Designing a nanobody against a Coprothermobacter DUF2922 domain-containing protein

Target, the DUF2922 domain-containing protein from Coprothermobacter: MVTLNLSFKTDMDKTMVLRIPDPVMDLTTQQIQEAASAIVVTGVIKSEKLGKPVQLVDANYVERTATDMLP

Starting nanobody, numbered sequentially along its chain: QVQLVETGGGLVQPGGSLRLSCTASGFTDSSGAMTWYRQAPGKQRELVAVIISVIGFINYTDSVRGRFTISRDNTKNMVYLQMNSLKPEDTAVYYCNVLGNDSWGQGTQVTVSS

Modelled complex:
């Protein structure tokens, strides 16, 4: 399973991580920055605990695999 | 110049369903961000749903989560809003828009009446 993880600095000076499953692969830095700007501008995401995102600070594709070691 | 055409509104009973459609022309946004807003009489326009297709991100305002589904046709500049389990408080004019655009279409009226 692959996720795109976007890390934002929030207006409460905290870090919020958005995990997007099954992302479009091969995104450019510019496309990711424009998408992050859309998230900030639309104000669609907020958390009472973390606040709302104001600046993208990191972006990663993360692939997780699990091997079942028990029968 | 972006032109926005909303369709699919109508009169429906509580618990009913409607599917709204939005066509955006003149749209050249690489993020693919499209939104639905609604405005009830005497109220401010409020965000309902957003899709940012370039990254596969979808989110909803809390009052519609689990009842509404935003989707986008990957072959057209069309976005949809499937509205299920409609309530009288969903009565509003629904507007679509694209990121950074300050102009609005005429919207489509949704009326949920018992």
């Amino acid at each position: 399973m692959v996720t795109l993880n976007l890390s934002f600095k929030t207006d409460m000076d905290k870090t919020m991580v958005l995990r997007i499953p099954d992302p479009v692969m091969d995104l450019t830095t510019q496309q990711i920055q424009e998408a992050a700007s859309a998230i900030v501008v639309t104000g669609v995401i907020k958390s009472e605990k973390l606040g709302k995102p104001v600046q993208l600070v990191d972006a990663n594709y993360v692939e997780r695999t699990a091997t079942d070691m028990l029968p | 110049q972006v032109q926005l055409v909303e369709t699919g509104g109508g009169l429906v009973q509580p618990g009913g369903s409607l599917r709204l459609s939005c066509t955006a022309s003149g749209f050249t946004d690489s993020s693919g961000a499209m939104t639905w807003y609604r405005q009830a009489p005497g109220k401010q326009r409020e965000l309902v749903a957003v899709i940012i297709s370039v990254i596969g991100f979808i989110n909803y305002t809390d009052s519609v989560r689990g009842r509404f589904t935003i989707s986008r046709d990957n072959t057209k500049n069309m976005v949809y809003l499937q509205m299920n389990s409609l309530k009288p408080e969903d009565t509003a004019v629904y507007y679509c828009n694209v990121l950074g655009n300050d102009s609005w279409g005429q919207g489509t009226q949704v009326t949920v009446s018992s």

All structures and binding effects described here come from computation, not from measurement.

Round 1. Two CDR2 residues of the nanobody change: valine 54 to leucine and isoleucine 58 to methionine. Val54 rests against target Gln31, while Ile58 makes no lasting contact. Predicted binding is essentially unchanged, and the starting design remains the template, the best so far and the basis for the next substitutions. Leu54 reaches target Leu27 as well as Gln31, but nanobody Ser31 loses its packing against target Glu34, which may offset the gain. Met58 finds no steady partner.

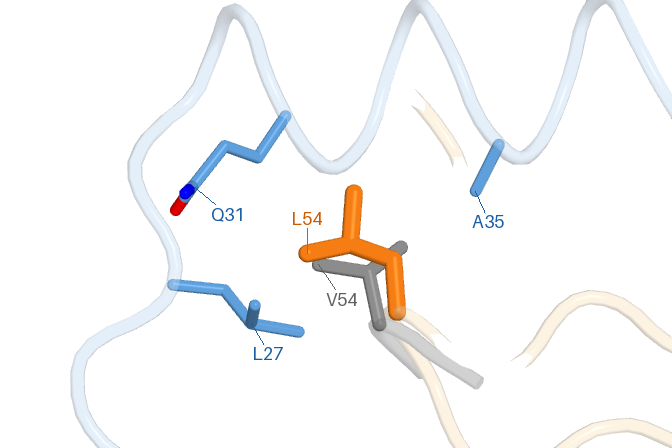
Valine 54 to leucine near target Leu27, Gln31 and Ala35, with the old side chain gray, the new one orange and target residues blue. The close-ups each come from a single predicted structure, whose polar contacts are dashed; a bond that most other predictions lack is treated as absent in the text.

Round 2. Also in CDR2, glycine 56 goes to alanine and phenylalanine 57 to glycine. Gly56 only grazes target Ile20, and Phe57 covers target Leu18, Ile20, Ile39, Val44 and Ile45. Computed binding goes down, and the template is kept. The variant cannot be placed on the target with confidence. Removing an aromatic ring from a broad hydrophobic patch is the likely cause, though alanine may also strain a backbone shape that suits glycine.

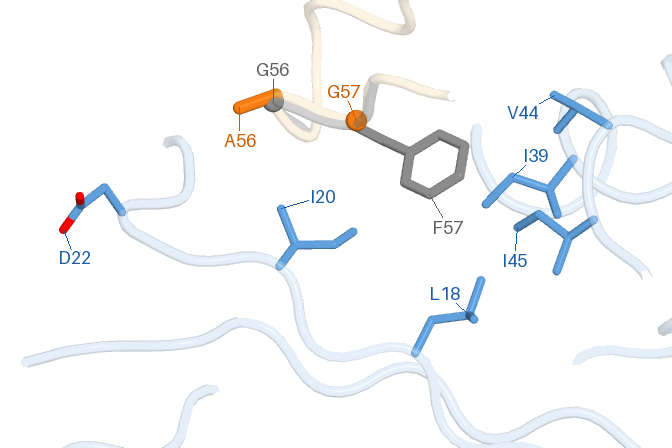
Phenylalanine 57 to glycine and glycine 56 to alanine, laid onto the earlier pose, with target Leu18, Ile20, Ile39, Val44 and Ile45.

Round 3. The substitutions are aspartate 29 to serine in CDR1 and leucine 99 to tyrosine in CDR3. Asp29 lies near the like charge of target Glu34, and Leu99 touches target Ala38 and Val41. The variant is predicted to bind far more tightly and becomes the template. Ser29 just brushes Glu34, while Tyr99 lies along the target helix at Glu34, Ser37 and Ala38. Relief of charge repulsion and a broad ring against the helix could both contribute, and this round cannot separate them.

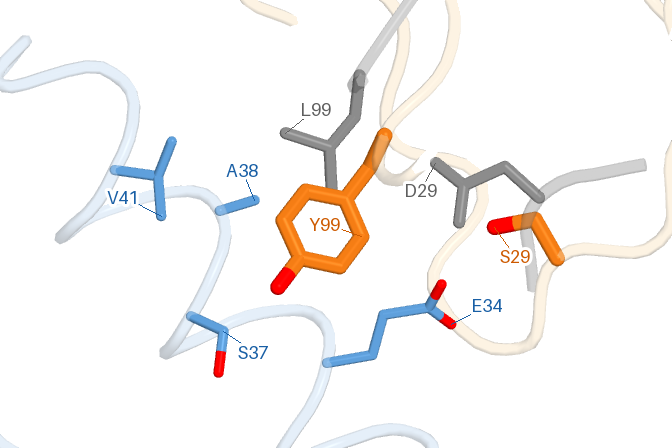
Leucine 99 to tyrosine and aspartate 29 to serine, with target Glu34, Ser37, Ala38 and Val41.

Round 4. Valine 54 to leucine is tried alone, at the CDR2 position that meets target Gln31. Predicted binding is reduced, so Val54 stays. As in round 1, leucine touches both Leu27 and Gln31 of the target. The contacts do not explain the decline, but they show that reaching an extra residue need not improve a design.

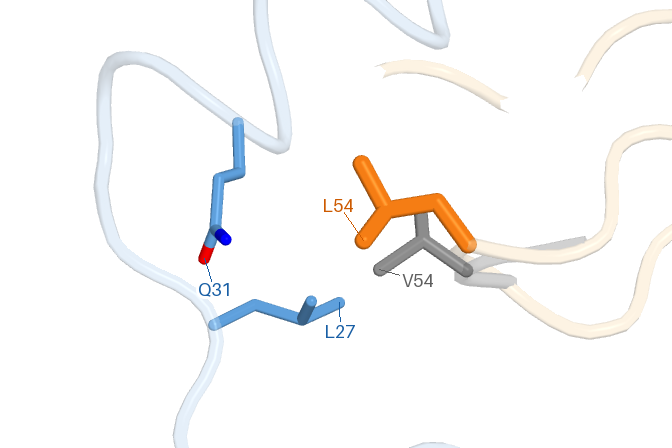
Valine 54 to leucine, with target Leu27 and Gln31.

Round 5. The single substitution is isoleucine 52 to threonine, at a CDR2 position that sits against target Ala35 and Ile39. Computed binding goes down sharply, and the template stands. No reliable pose emerges for the variant. Threonine keeps the branching of isoleucine but is smaller and carries a hydroxyl, so it probably leaves a gap and puts a polar group against a nonpolar face of the helix.

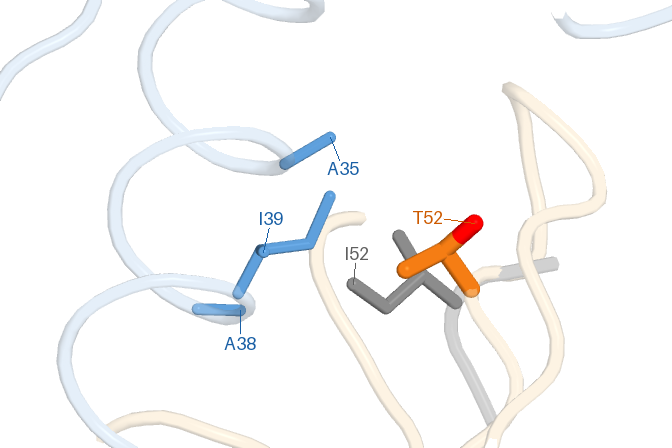
Isoleucine 52 to threonine, with target Ala35, Ala38 and Ile39.

Round 6. This CDR2 variant combines isoleucine 55 to valine with asparagine 59 to lysine. Ile55 contacts target Ile20 and Ala35, and Asn59 leans on target Val44. The pair is predicted to bind more weakly and is dropped. Both new residues keep the partners of the old ones, so the contacts offer no clear explanation. Valine may fill its hydrophobic site less well, or lysine's charge may be unwelcome beside Val44.

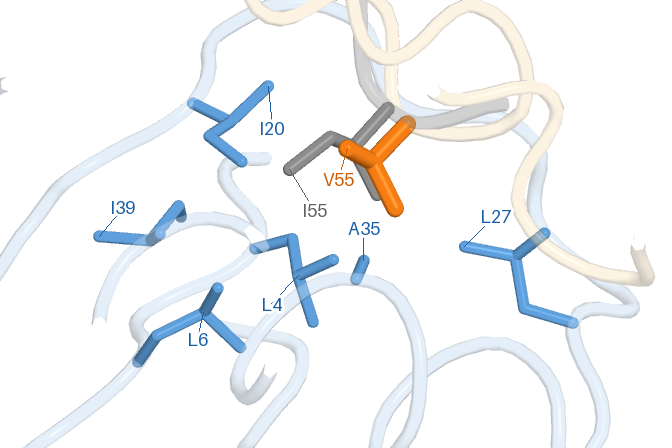
Isoleucine 55 to valine, with target Leu4, Leu6, Ile20, Leu27, Ala35 and Ile39.

Round 7. In CDR1, serine 29 goes to alanine and serine 30 to aspartate. Ser29 has only a glancing contact with target Glu34. Ser30 touches target Gln31 and makes two hydrogen bonds with Glu34, one involving the backbone. Predicted binding is reduced, and both serines are retained. Ala29 has no steady contact, while Asp30 loses the hydrogen bonds and sets its negative charge near Glu34. This probably recreates the repulsion removed in round 3, although the alanine may share the cost.

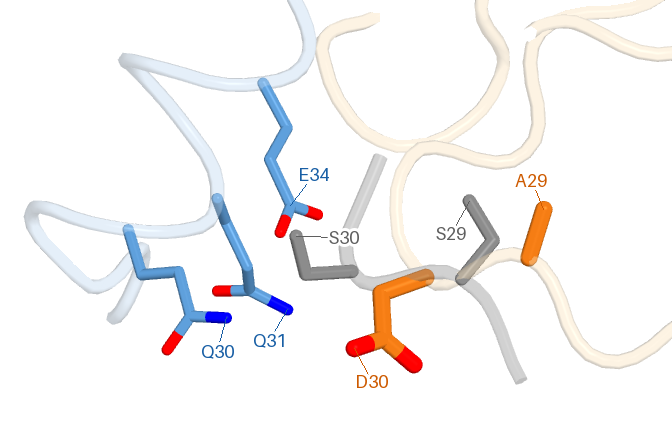
Serine 30 to aspartate and serine 29 to alanine, with target Gln30, Gln31 and Glu34.

Round 8. The next CDR1 pair is serine 29 to arginine and serine 31 to lysine. Ser29 skims target Glu34, whereas Ser31 fits against target Glu34 and Ala35 and shares a backbone hydrogen bond with the glutamate. Computed binding goes down, leaving the template as it was. Positive charges might seem natural partners for Glu34, yet neither Arg29 nor Lys31 holds any steady contact. The long side chains apparently cannot reproduce the close approach that serine allows.

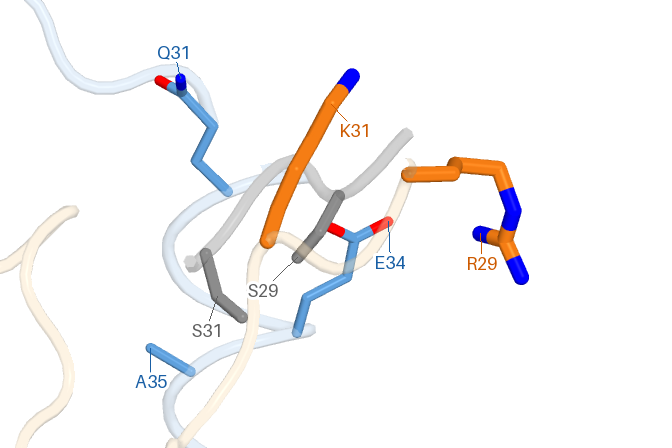
Serine 31 to lysine and serine 29 to arginine, with target Gln31, Glu34 and Ala35.

Round 9. Valine 54 to isoleucine in CDR2 is paired with tyrosine 99 to leucine in CDR3. Val54 touches target Gln31, and Tyr99 spans target Glu34, Ser37 and Ala38. The variant is predicted to bind more weakly and is not carried forward. Ile54 keeps the Gln31 contact, while Leu99 returns to Ala38 and Val41, giving up Glu34 and Ser37. This suggests that tyrosine supplied part of the gain in round 3, though Ile54 may have a cost of its own.

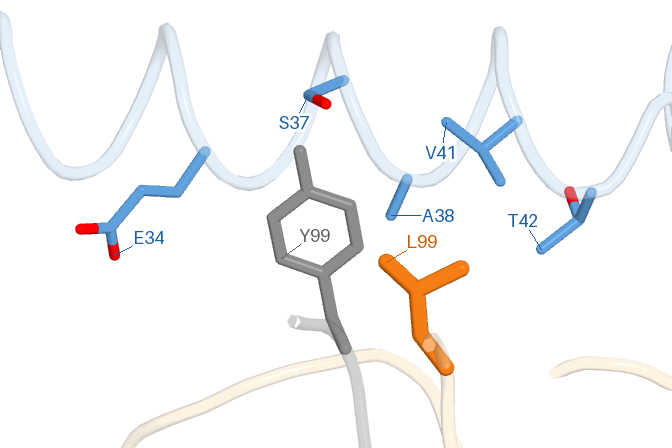
Tyrosine 99 to leucine, with target Glu34, Ser37, Ala38, Val41 and Thr42.

Round 10. The same positions change again, now valine 54 to leucine and tyrosine 99 to arginine, replacing the residues that meet target Gln31 and the helix from Glu34 to Ala38. Predicted binding is greatly reduced, and the template is kept. Leu54 again adds target Leu27. Arg99 touches Ser37 and Ala38 and hydrogen-bonds to Ser37, but leaves Glu34. Since Leu54 alone cost less in round 4, arginine likely adds to the loss, its flexible, charged chain being a poor stand-in for a flat ring.

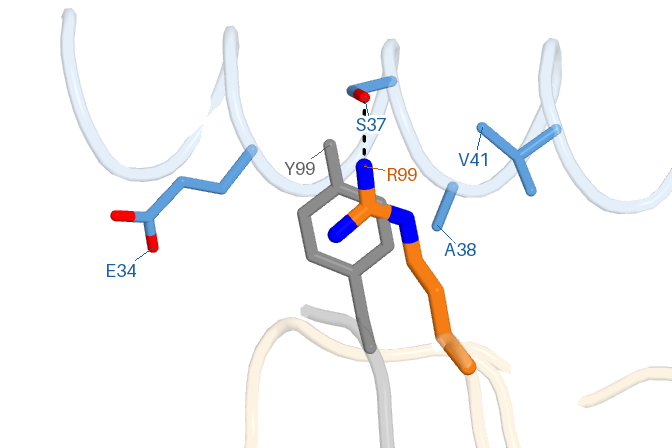
Tyrosine 99 to arginine, with target Glu34, Ser37, Ala38 and Val41.

Round 11. Isoleucine 55 to leucine alters only the branching of a CDR2 side chain that lies against target Ile20 and Ala35. Computed binding goes up, and this variant becomes the template. Leu55 keeps Ala35 but leaves Ile20, while nanobody Val54 and Phe57 lose their contacts with target Gln31 and Ile39, respectively. Contacts therefore do not account for the gain. Leucine, which branches farther from the backbone than isoleucine or valine, may let the loop settle with less strain.

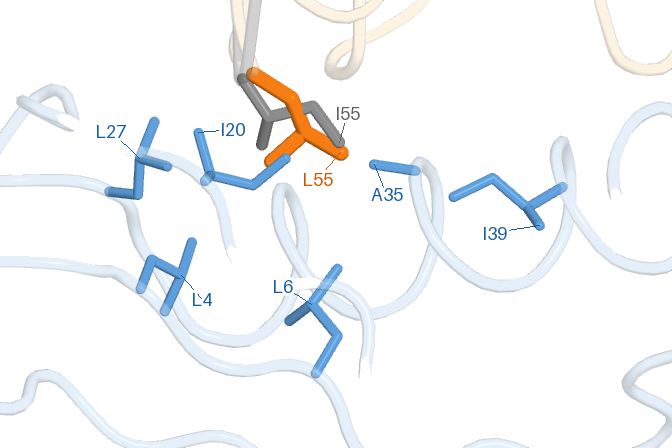
Isoleucine 55 to leucine, with target Leu4, Leu6, Ile20, Leu27, Ala35 and Ile39.

Round 12. CDR2 now receives leucine 55 to valine and asparagine 59 to methionine. The old residues touch target Ala35 and Val44, respectively. The design is predicted to bind much more weakly and is set aside. Val55 contacts target Leu4, Ile20 and Ala35, Met59 stays on Val44, and the two neighboring contacts lost in round 11 return. The contacts again fail to explain the result. Both Val55 variants fare poorly, consistent with a preference for leucine, but each also changes position 59.

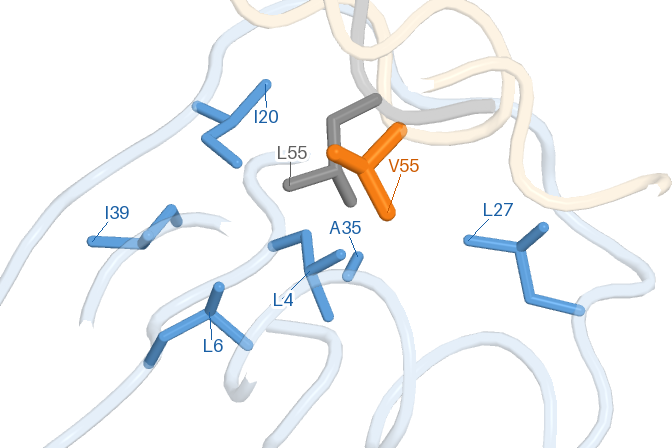
Leucine 55 to valine, with target Leu4, Leu6, Ile20, Leu27, Ala35 and Ile39.

Round 13. The substitutions, both in CDR1, are serine 30 to tyrosine and alanine 33 to threonine. Ser30 touches target Gln31 and hydrogen-bonds twice with target Glu34, while Ala33 hardly reaches target Ala38. Predicted binding is improved, and the pair enters the template. Tyr30 covers target Gln30, Gln31 and Glu34, keeping only the backbone hydrogen bond, and Thr33 settles against Ala38. Elsewhere on the nanobody, Tyr99 gains a hydrogen bond to target Ser37, and Val50 loses target Thr42. Fuller coverage of the helix probably helps, though neither substitution can be credited alone.

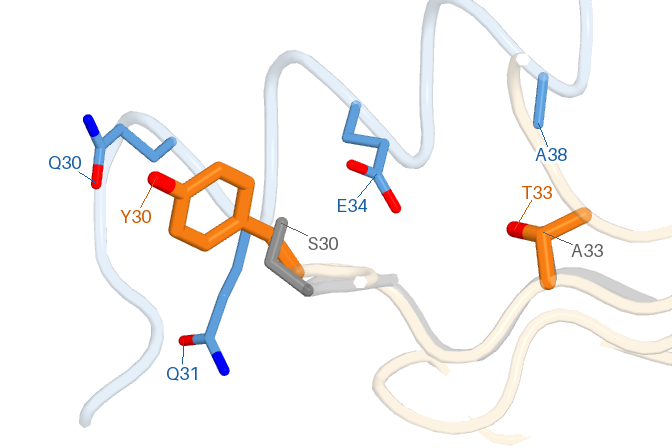
Serine 30 to tyrosine and alanine 33 to threonine, with target Gln30, Gln31, Glu34 and Ala38.

Round 14. Serine 31 to asparagine is made alone in CDR1. Ser31 nestles against target Glu34 and Ala35 and now has two hydrogen bonds with the glutamate. Computed binding goes down steeply, so serine stays. Asn31 merely grazes target Gln31. Nanobody Ser29 loses a hydrogen bond to Glu34, and Tyr30 comes away from target Gln30 and Gln31, although Tyr99 picks up target Val41. The larger amide seems not to fit, displacing its neighbors in the loop.

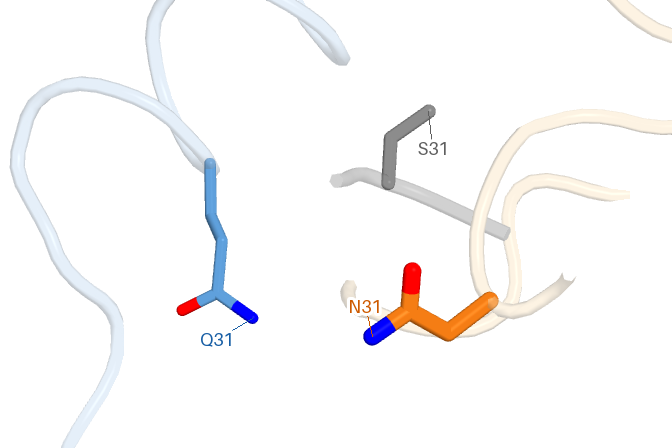
Serine 31 to asparagine beside target Gln31, with the old binder laid onto the new pose.

Round 15. Tyrosine 30 to lysine in CDR1 accompanies phenylalanine 57 to tryptophan in CDR2. Tyr30 lies over target Gln30, Gln31 and Glu34, and Phe57 over target Leu18, Val44 and Ile45. Predicted binding is about the same, and the template is not replaced. Lys30 touches both glutamines and has backbone hydrogen bonds with Gln31 and Glu34. Trp57 keeps the partners of phenylalanine and adds target Ile20 and Ile39. Both substitutions may be tolerated, or a gain from one may mask a loss from the other.

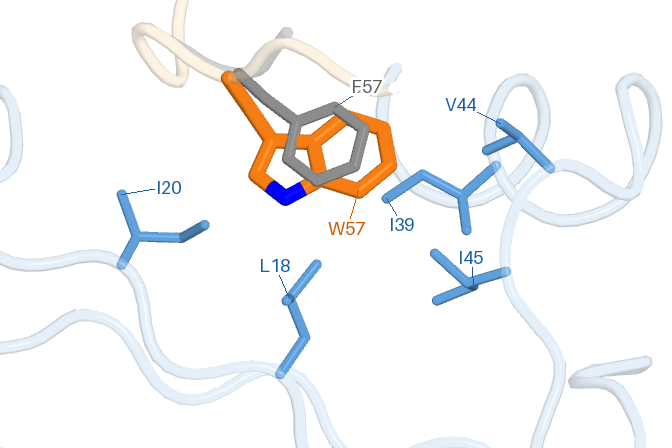
Phenylalanine 57 to tryptophan, with target Leu18, Ile20, Ile39, Val44 and Ile45.

Round 16. The substitution is asparagine 59 to histidine, where CDR2 meets target Val44. Computed binding holds roughly level, and Asn59 remains in the template. His59 keeps the Val44 contact, while framework Leu47 of the nanobody loses target Thr42. Every residue tried at position 59 touches Val44, which suggests that this contact depends little on the identity of the side chain.

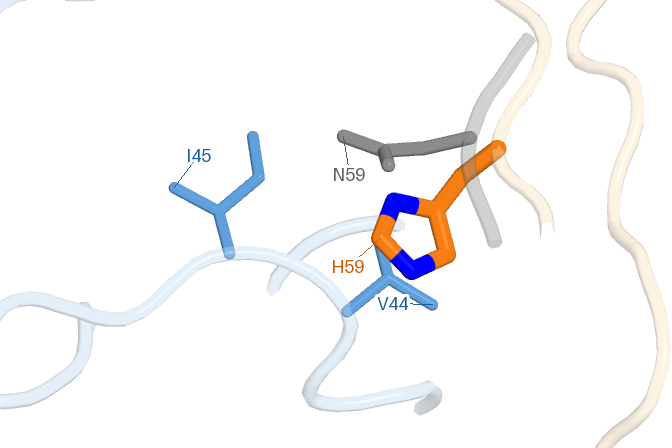
Asparagine 59 to histidine, with target Val44 and Ile45.

Round 17. Serine 31 to threonine adds a methyl group to the CDR1 residue that touches target Ala35 and hydrogen-bonds twice with target Glu34. The variant is predicted to bind more weakly, and serine is retained. Thr31 preserves these interactions and also reaches target Gln31, but nanobody Thr33 loses target Ala38. Taken with the lysine and asparagine variants, this suggests a site so snug that even one methyl group shifts the loop.

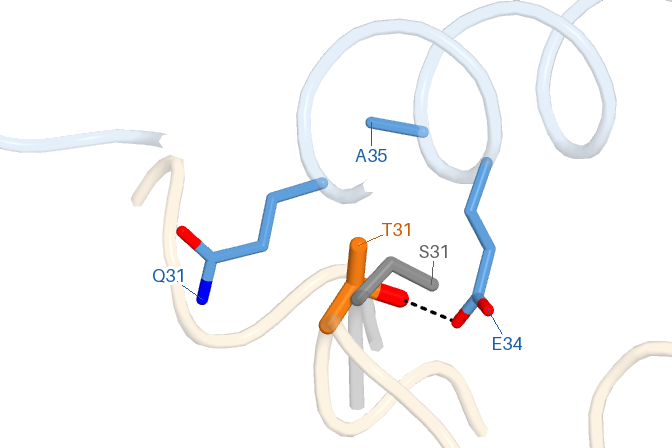
Serine 31 to threonine, with target Gln31, Glu34 and Ala35.

The best design overall is the template from round 13. It carries aspartate 29 to serine, serine 30 to tyrosine, alanine 33 to threonine, isoleucine 55 to leucine and leucine 99 to tyrosine. It is predicted to bind far more tightly than the starting nanobody, and its interface is modelled with confidence.

Final nanobody: QVQLVETGGGLVQPGGSLRLSCTASGFTSYSGTMTWYRQAPGKQRELVAVIISVLGFINYTDSVRGRFTISRDNTKNMVYLQMNSLKPEDTAVYYCNVYGNDSWGQGTQVTVSS

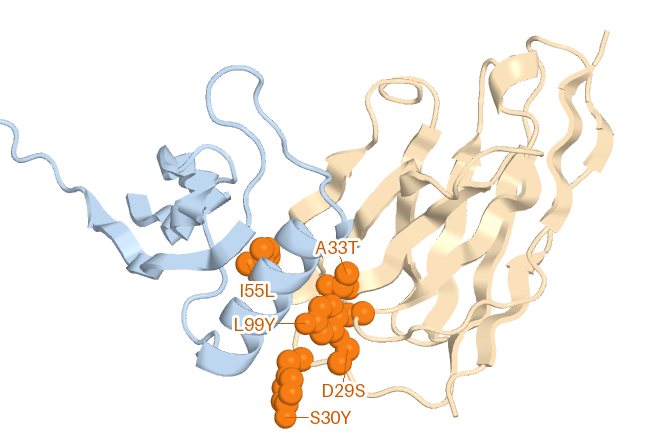
The whole final complex, with the target pale blue, the nanobody pale orange and the side chains that differ from the start as orange spheres.

Against this target, the predictions favor a binder that engages both the helix from Gln30 to Ala38 and the hydrophobic surface beside it. Target Glu34 is the polar anchor, hydrogen-bonded by nanobody residues 29, 30 and 31. Position 31 is best served by serine, and position 29 appears to suit a small, neutral hydrogen-bond donor. Position 30 accepts a larger residue such as tyrosine, favored together with Thr33 against target Ala38. At position 99, the predictions prefer a tyrosine lying along target Glu34, Ser37 and Ala38.

In CDR2, they favor isoleucine at 52 against target Ala35 and Ile39, valine at 54 beside target Leu27, leucine at 55 against Ala35, and an aromatic ring at 57 over target Leu18, Val44 and Ile45. Nanobody Leu47, Val50 and Asn59 complete the cover of Val44, with histidine tolerated at 59.

The predictions argue against acidic residues near target Glu34 and against relying on long basic side chains to pair with it. They also disfavor anything larger than serine at nanobody position 31, a small polar residue at 52, and loss of the ring at 57 or 99. Additional contacts alone are no assurance of tighter predicted binding.